Scientist: The target is PTS sugar transporter subunit IIB, from Pseudomonadota: MKKIFLCCAAGMSTSMVMNKMKQAAAAQGIAVDIIAVSMDDFERTLPNYDCCLLGPQIKYKFEEFNKKAAAVGKRVAVIDSMDYGMMRGDKILAAALALLDEPSLNK

The starting nanobody is: QLQLVESGGGLVQAGGSLRLSCTASGSAFAMGWFRQGPGKEREFVAVINVESGRAYYVDSVKGRFTISRDNAKNTLYLQMNSLKSEDTAVYYCAALRIINYEMYWYWGKGTRVTVSS

In silico complex, binder last:
Amino acid sequence: MKKIFLCCAAGMSTSMVMNKMKQAAAAQGIAVDIIAVSMDDFERTLPNYDCCLLGPQIKYKFEEFNKKAAAVGKRVAVIDSMDYGMMRGDKILAAALALLDEPSLNK
Amino acid sequence: QLQLVESGGGLVQAGGSLRLSCTASGSAFAMGWFRQGPGKEREFVAVINVESGRAYYVDSVKGRFTISRDNAKNTLYLQMNSLKSEDTAVYYCAALRIINYEMYWYWGKGTRVTVSS
């Protein structure tokens, strides 16, 4: 089962996006574990998850968080601001699945 | 701007096959197919990571649909076998780019697939 965590400055809007992604996964029969955390929880969450999606409001954290994730072979990307604001859980989920298969980060 | 041009849609009898194609004007991190059935929202069908070639499918099409790419032609394919009336939809090619670490989806105009019973 693939494990995805969403990370942003405040958890409430990220929780709404998380729920839309869970709804898309259930409706499509895709087995994933999705949680939403604040950026303060990034480091303690990373070991138990396969990739991280950053809310657009904290994209300035990308370089720092990507360095930490890459050190353990994991991928980070920033969610498109329009998809995030529109809560397009189906688009965001499909992007996360593609991100999990990027082989250049595993070494 | 990334442009995506789909082809290969049409009318087909249930149990039949169709192959959709999508030619992209540039590179993408991943490419995929979404579909929109009558009265439904656009839904995920399949995605393929361009570099690894690894693919994911919605459960309802597993074993019947195959996503693939021809890197030389920059062309994405969807081989659809054992088609059912539930597969009737407009099929949209999609390409994912990562620009300044942000993920962006680009969309084709769609190609219509109608499965008659």
């Amino acid at each position: 089962m693939k494990k995805i965590f969403l990370c942003c400055a405040a958890g409430m809007s990220t929780s709404m996006v998380m729920n839309k992604m869970k709804q898309a996964a259930a409706a499509q029969g895709i087995a994933v574990d999705i949680i939403a955390v604040s950026m303060d929880d990034f480091e303690r969450t990373l070991p138990n998850y396969d990739c991280c999606l950053l809310g657009p409001q904290i994209k300035y954290k990308f370089e720092e968080f990507n360095k930490k994730a890459a050190a353990v072979g994991k991928r980070v990307a920033v969610i498109d601001s329009m998809d995030y604001g529109m809560m397009r859980g189906d688009k965001i989920l499909a992007a996360a699945l593609a991100l999990l298969d990027e082989p250049s980060l595993n070494k | 701007q990334l442009q995506l041009v789909e082809s290969g849609g049409g009318l087909v009898q249930a149990g039949g096959s169709l192959r959709l194609s999508c030619t992209a004007s540039g590179s993408a991190f991943a490419m995929g197919w979404f579909r929109q059935g009558p009265g439904k929202e656009r839904e995920f069908v399949a995605v393929i990571n361009v570099e690894s070639g690894r693919a994911y499918y919605v459960d309802s099409v597993k074993g019947r649909f195959t996503i693939s790419r021809d890197n030389a032609k920059n062309t994405l394919y969807l081989q659809m076998n054992s088609l059912k009336s539930e597969d009737t939809a407009v099929y949209y090619c999609a390409a994912l780019r990562i620009i300044n670490y942000e993920m962006y989806w680009y969309w084709g105009k769609g190609t219509r697939v109608t499965v008659s019973s």

Colleague: All structures and binding effects here are computed predictions, not measurements.

Scientist: Numbering each chain sequentially, what does the binder change Met103Glu do?

Colleague: Met103 lies against the target's Leu53, Ala77, Ile79 and Ala95, and shares a backbone hydrogen bond with Val78. The mutant is a predicted loss, so methionine stays. No reliable pose emerges, probably because burying a charge among nonpolar residues is costly.

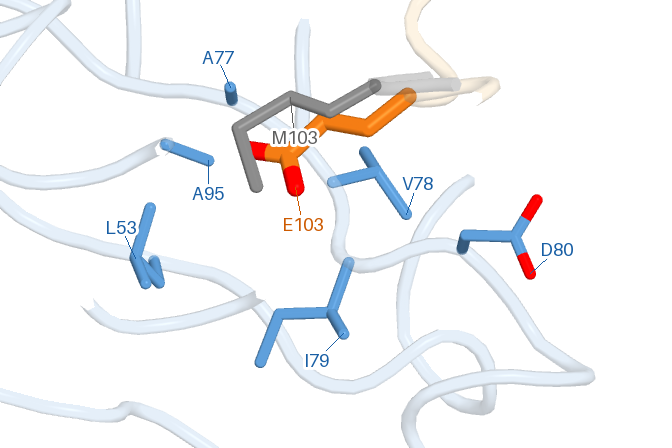
Met103Glu, with the old side chain gray, the new one orange and target residues, including Leu53, Val78 and Ile79, blue. Each close-up shows one of several predicted models, with close polar atoms joined by dashes; some don't hold up in repeat predictions, and the text doesn't count them.

Scientist: And Asn49Arg?

Colleague: Asn49 touches target Asp101 and hydrogen bonds to target Glu102 and the Ala98 backbone. The change is predicted to stabilize the complex and is carried forward. Arginine forms a salt bridge with Asp101, which may outweigh its proximity to the target's positive Arg75. It also touches Ala98, as binder Val47 now does, while binder Phe29 loses that contact.

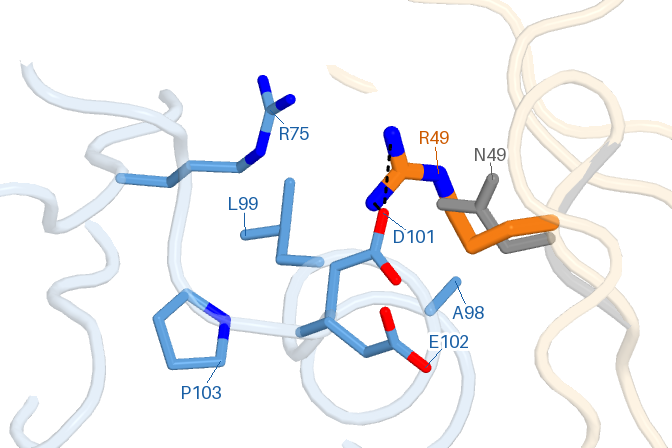
Asn49Arg beside target Arg75, Ala98 and Asp101.

Scientist: What about Val47Ile?

Colleague: Val47 rests on Ala98 in a target helix. Isoleucine brings a large predicted loss, with no dependable placement of the binder. The contacts don't explain why one extra carbon matters so much.

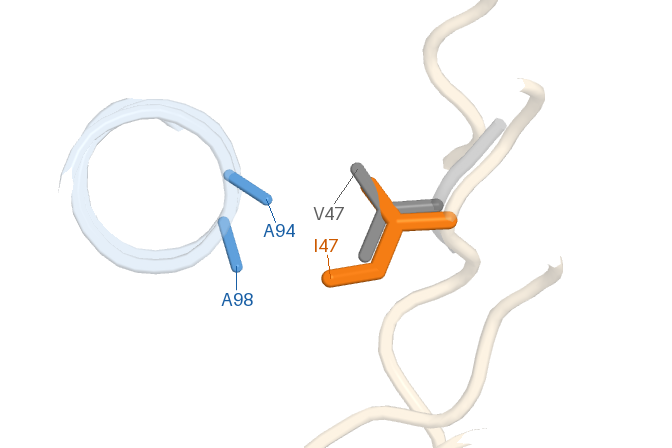
Val47Ile with target Ala94 and Ala98.

Scientist: How does Tyr101Gly fare?

Colleague: Binder Tyr101 leans on target Phe62, and its backbone hydrogen bonds to that of Val78. The mutant is a better predicted binder and becomes the best design so far. Glycine keeps the backbone bond and binder Phe29 regains Ala98, though some contact with target Gln28 and Lys59 goes. The ring appears dispensable, and flexibility may help the loop settle.

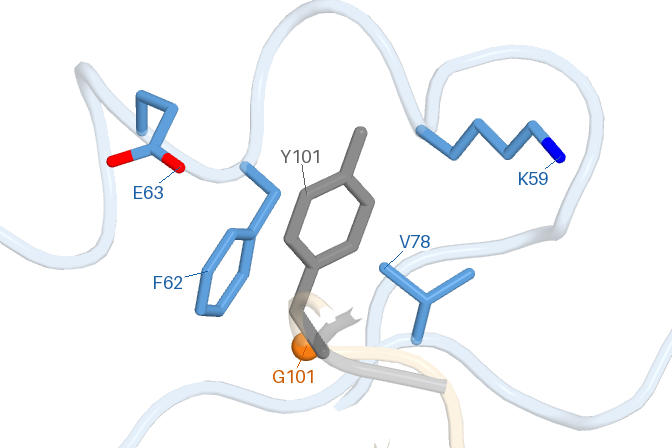
Tyr101Gly near target Lys59, Phe62 and Val78.

Scientist: What happens with Ser52Lys?

Colleague: Ser52 has no lasting contact with the target. The change is expected to enhance affinity and is kept. Lysine finds no steady partner either, so contacts don't explain the gain, although longer-range attraction to target Asp101 is possible.

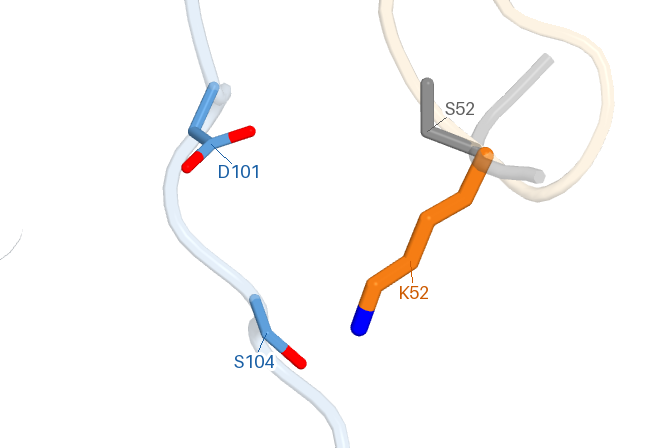
Ser52Lys with target Asp101 and Ser104.

Scientist: And Phe29Val?

Colleague: Phe29 lies across target Arg75, Ala98 and Leu99. The mutant is far inferior by the score. Valine, probably too short, holds none of these contacts, and binder Arg49 loses its salt bridge.

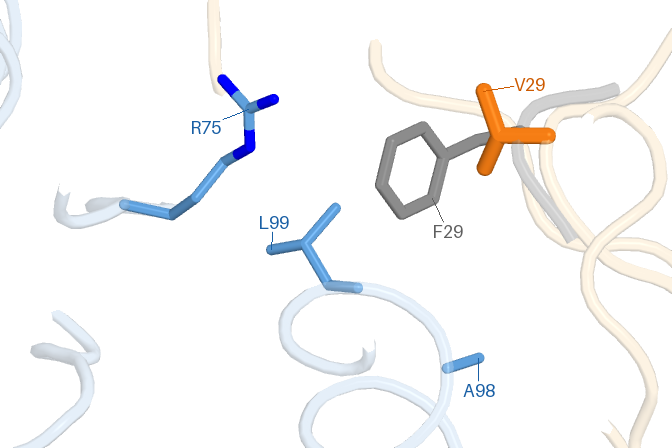
Phe29Val beside target Arg75, Ala98 and Leu99.

Scientist: What does Leu96Thr do?

Colleague: Leu96 touches Ala95 on the target helix. The change is predicted to destabilize the complex greatly, leaving the pose uncertain. A shorter, more polar side chain probably covers that alanine poorly.

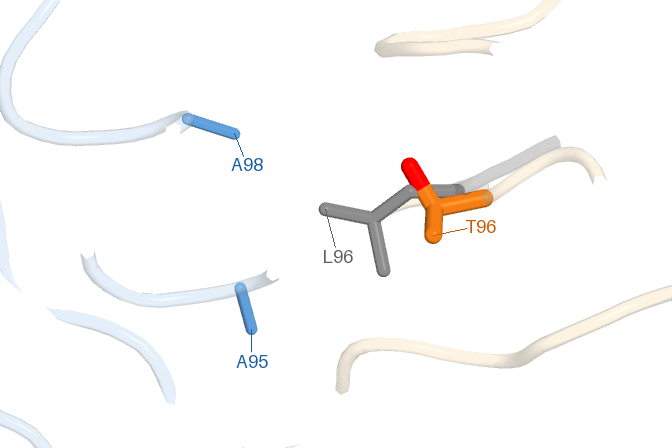
Leu96Thr with target Ala95 and Ala98.

Scientist: How about Asn100Glu?

Colleague: Asn100 only grazes target Phe62. Predicted binding is essentially unchanged, and asparagine stays. Glutamate is equally peripheral, which may be why its charge matters little.

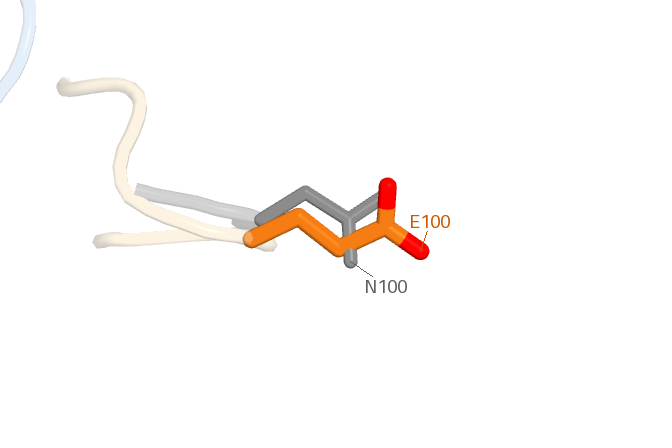
Asn100Glu, with no target residue near enough to draw.

Scientist: And Trp105Ala?

Colleague: Trp105 covers target Lys91, Ala94 and Ala95 and hydrogen bonds to the Lys91 backbone. Alanine is expected to reduce affinity sharply. No convincing pose remains, presumably because a methyl group replaces neither the broad ring nor its bond.

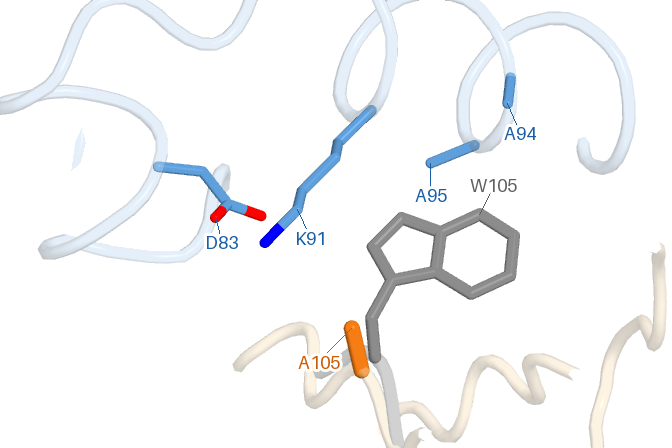
Trp105Ala laid onto the earlier design's pose, with target Lys91, Ala94 and Ala95.

Scientist: What about Trp105Met?

Colleague: This replaces the same ring on Lys91, Ala94 and Ala95. It is another large predicted loss, again without a reliable pose. A flexible hydrophobic chain seems insufficient here.

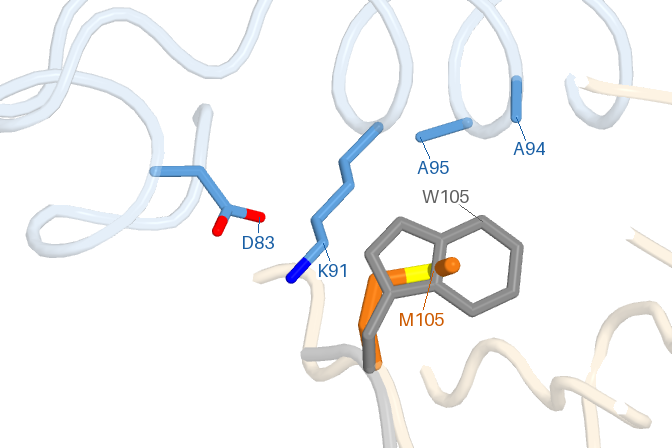
Trp105Met near target Lys91, Ala94 and Ala95.

Scientist: What comes of Lys52Thr?

Colleague: Lys52 has no steady target partner. The mutant is a poorer predicted binder, so lysine remains. Threonine has no partner either. Lysine's advantage over both serine and threonine fits a charge effect, but no contact confirms it.

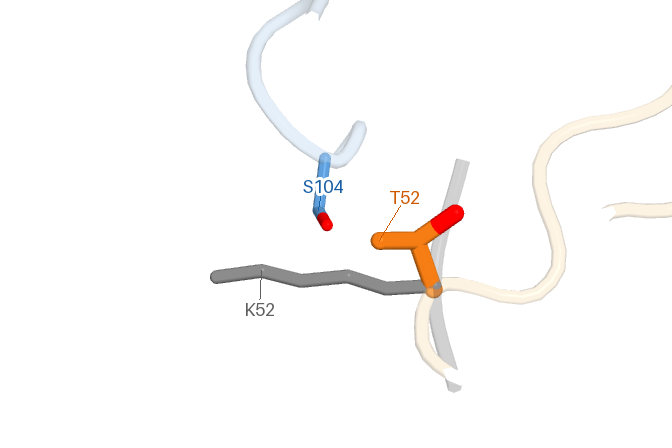
Lys52Thr with target Ser104.

Scientist: And Val47Trp?

Colleague: In the best design so far, Val47 just brushes target Ala94, Leu97 and Ala98. The mutant is about level by the score, and valine stays. Tryptophan touches Ala94 and hydrogen bonds to its backbone, while binder Val58 and Asp59 reach target Ala27. However, binder Phe44 loses Ala94 and Phe29 loses Arg75, so the effects may cancel. Size alone evidently cannot explain the isoleucine result.

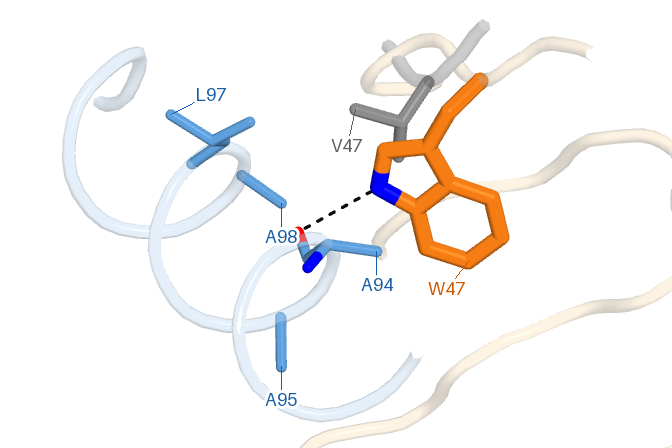
Val47Trp beside target Ala94, Leu97 and Ala98.

Scientist: How does Trp105Phe fare?

Colleague: Tryptophan supplies both packing along the helix and the bond to target Lys91. Phenylalanine makes a far poorer predicted binder. It still touches Lys91 and Ala95 but loses Ala94 and the hydrogen bond, and binder Met103 slips off target Ile79. The site probably needs tryptophan's breadth, its ring NH, or both.

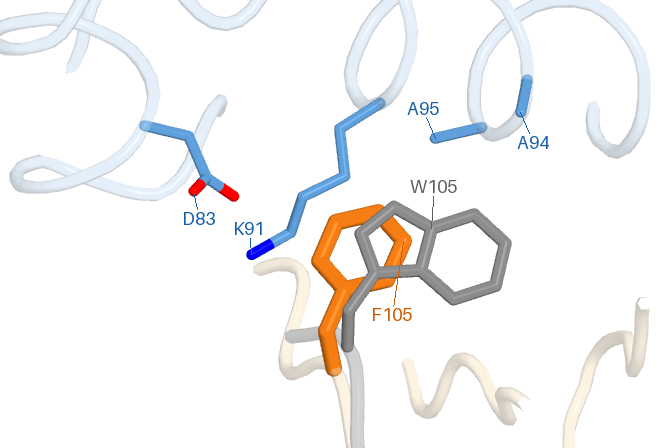
Trp105Phe with target Lys91, Ala94 and Ala95.

Scientist: What about Glu102Asp in the binder?

Colleague: Glu102 forms a salt bridge with target Lys59 and touches Val78. The change is predicted to destabilize the complex. Aspartate keeps the bridge but not Val78, and binder Met103 loses Ile79, despite new contacts elsewhere with target Asp90 and Pro103. Length seems to matter even when charge is preserved.

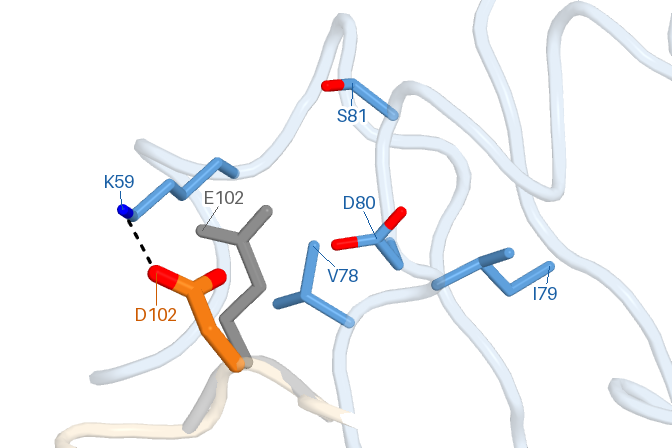
Glu102Asp near target Lys59, Val78 and Ile79.

Scientist: And Phe29Gln?

Colleague: The phenyl ring sits against target Arg75, Ala98 and Leu99. Glutamine is expected to reduce affinity greatly, and the binder cannot be placed with confidence. It has length, but likely lacks the flat nonpolar face this patch favors.

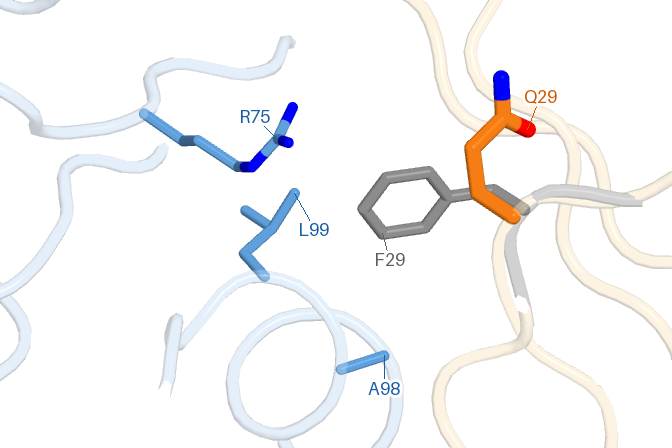
Phe29Gln laid onto the earlier design's pose, with target Arg75, Ala98 and Leu99.

Scientist: What does Phe29Thr do?

Colleague: It replaces that same ring on Arg75, Ala98 and Leu99. The predicted loss is large. Threonine makes no steady contact, while binder Tyr56 loses target Lys2 and Met103 loses Ile79. As with valine, short reach is a likely cause.

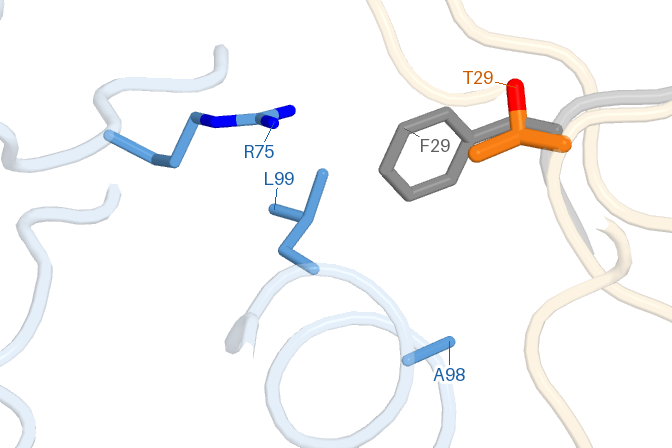
Phe29Thr beside target Arg75, Ala98 and Leu99.

Scientist: And Phe29Tyr?

Colleague: The starting contacts are again Arg75, Ala98 and Leu99. Tyrosine is inferior by the score, though less so than the other replacements. It keeps those contacts and hydrogen bonds to Arg75, but binder Arg49 loses its bond to the Ala98 backbone. The ring seems to suit the site, while the hydroxyl may disturb its surroundings.

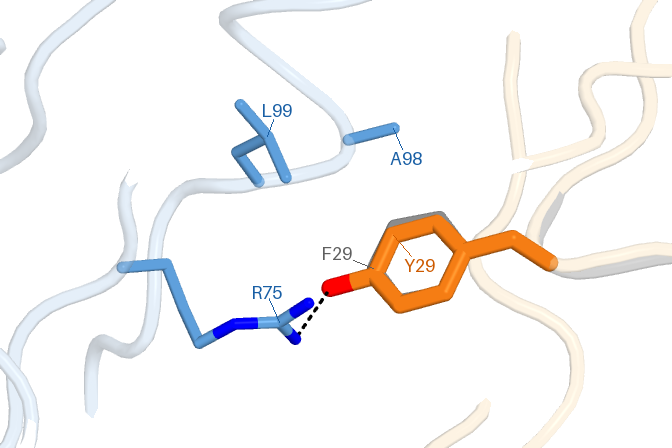
Phe29Tyr with target Arg75, Ala98 and Leu99.

Scientist: How about Arg49His?

Colleague: Arg49, near target Arg75, forms a salt bridge with Asp101 and hydrogen bonds to the backbones of Ala98 and Leu99. The mutant is a much poorer predicted binder. Histidine touches Asp101 and bonds to target Glu102, but loses the bridge and backbone bonds, probably because it is shorter and mostly uncharged.

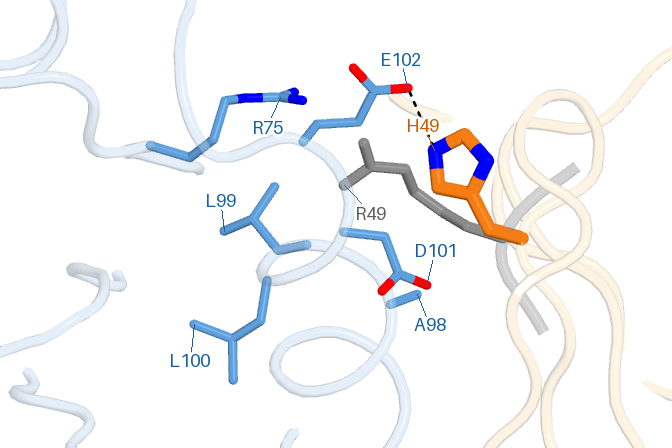
Arg49His near target Ala98, Leu99, Asp101 and Glu102.

Scientist: Which design is best overall?

Colleague: Asn49Arg+Ser52Lys+Tyr101Gly is a far better predicted binder than the start, with a confidently modelled interface. Its sequence is: QLQLVESGGGLVQAGGSLRLSCTASGSAFAMGWFRQGPGKEREFVAVIRVEKGRAYYVDSVKGRFTISRDNAKNTLYLQMNSLKSEDTAVYYCAALRIINGEMYWYWGKGTRVTVSS

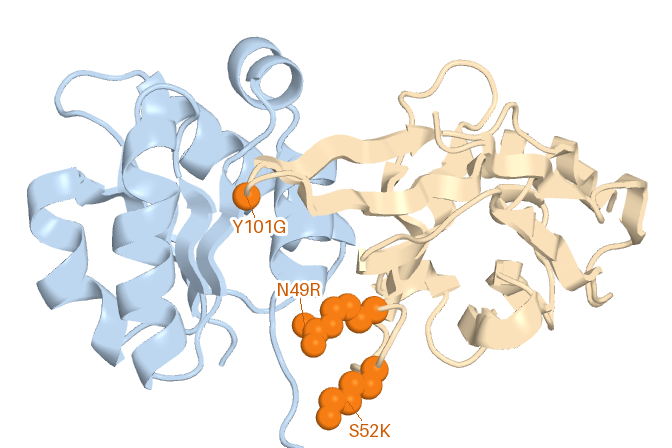
The whole final complex, with the target pale blue, the binder pale orange and side chains that differ from the start as orange spheres.

Scientist: What does this target want from a binder?

Colleague: The predictions favor nonpolar cover along the target helix from Lys91 to Leu99, supplied by the binder's Trp105, Leu96 and Phe29, with Met103 in the hydrophobic patch around target Leu53 and Ile79. Binder positions 101 and 103 hold target Val78 through backbone bonds, and glycine serves better than tyrosine at 101. Binder Phe44, Tyr56, Val58 and Trp107 add packing, though no mutant tests them.

Around this core, the predictions favor long charged side chains: binder Arg49 for target Asp101, binder Glu102 for target Lys59, and lysine at 52 for less clear reasons. Binder position 100 tolerates glutamate, and 47 accepts tryptophan but not isoleucine. The changes to avoid, as modelled, are a negative charge at 103, a small polar residue at 96, shorter side chains at 49 or 102, and replacement of the rings at 29 and 105.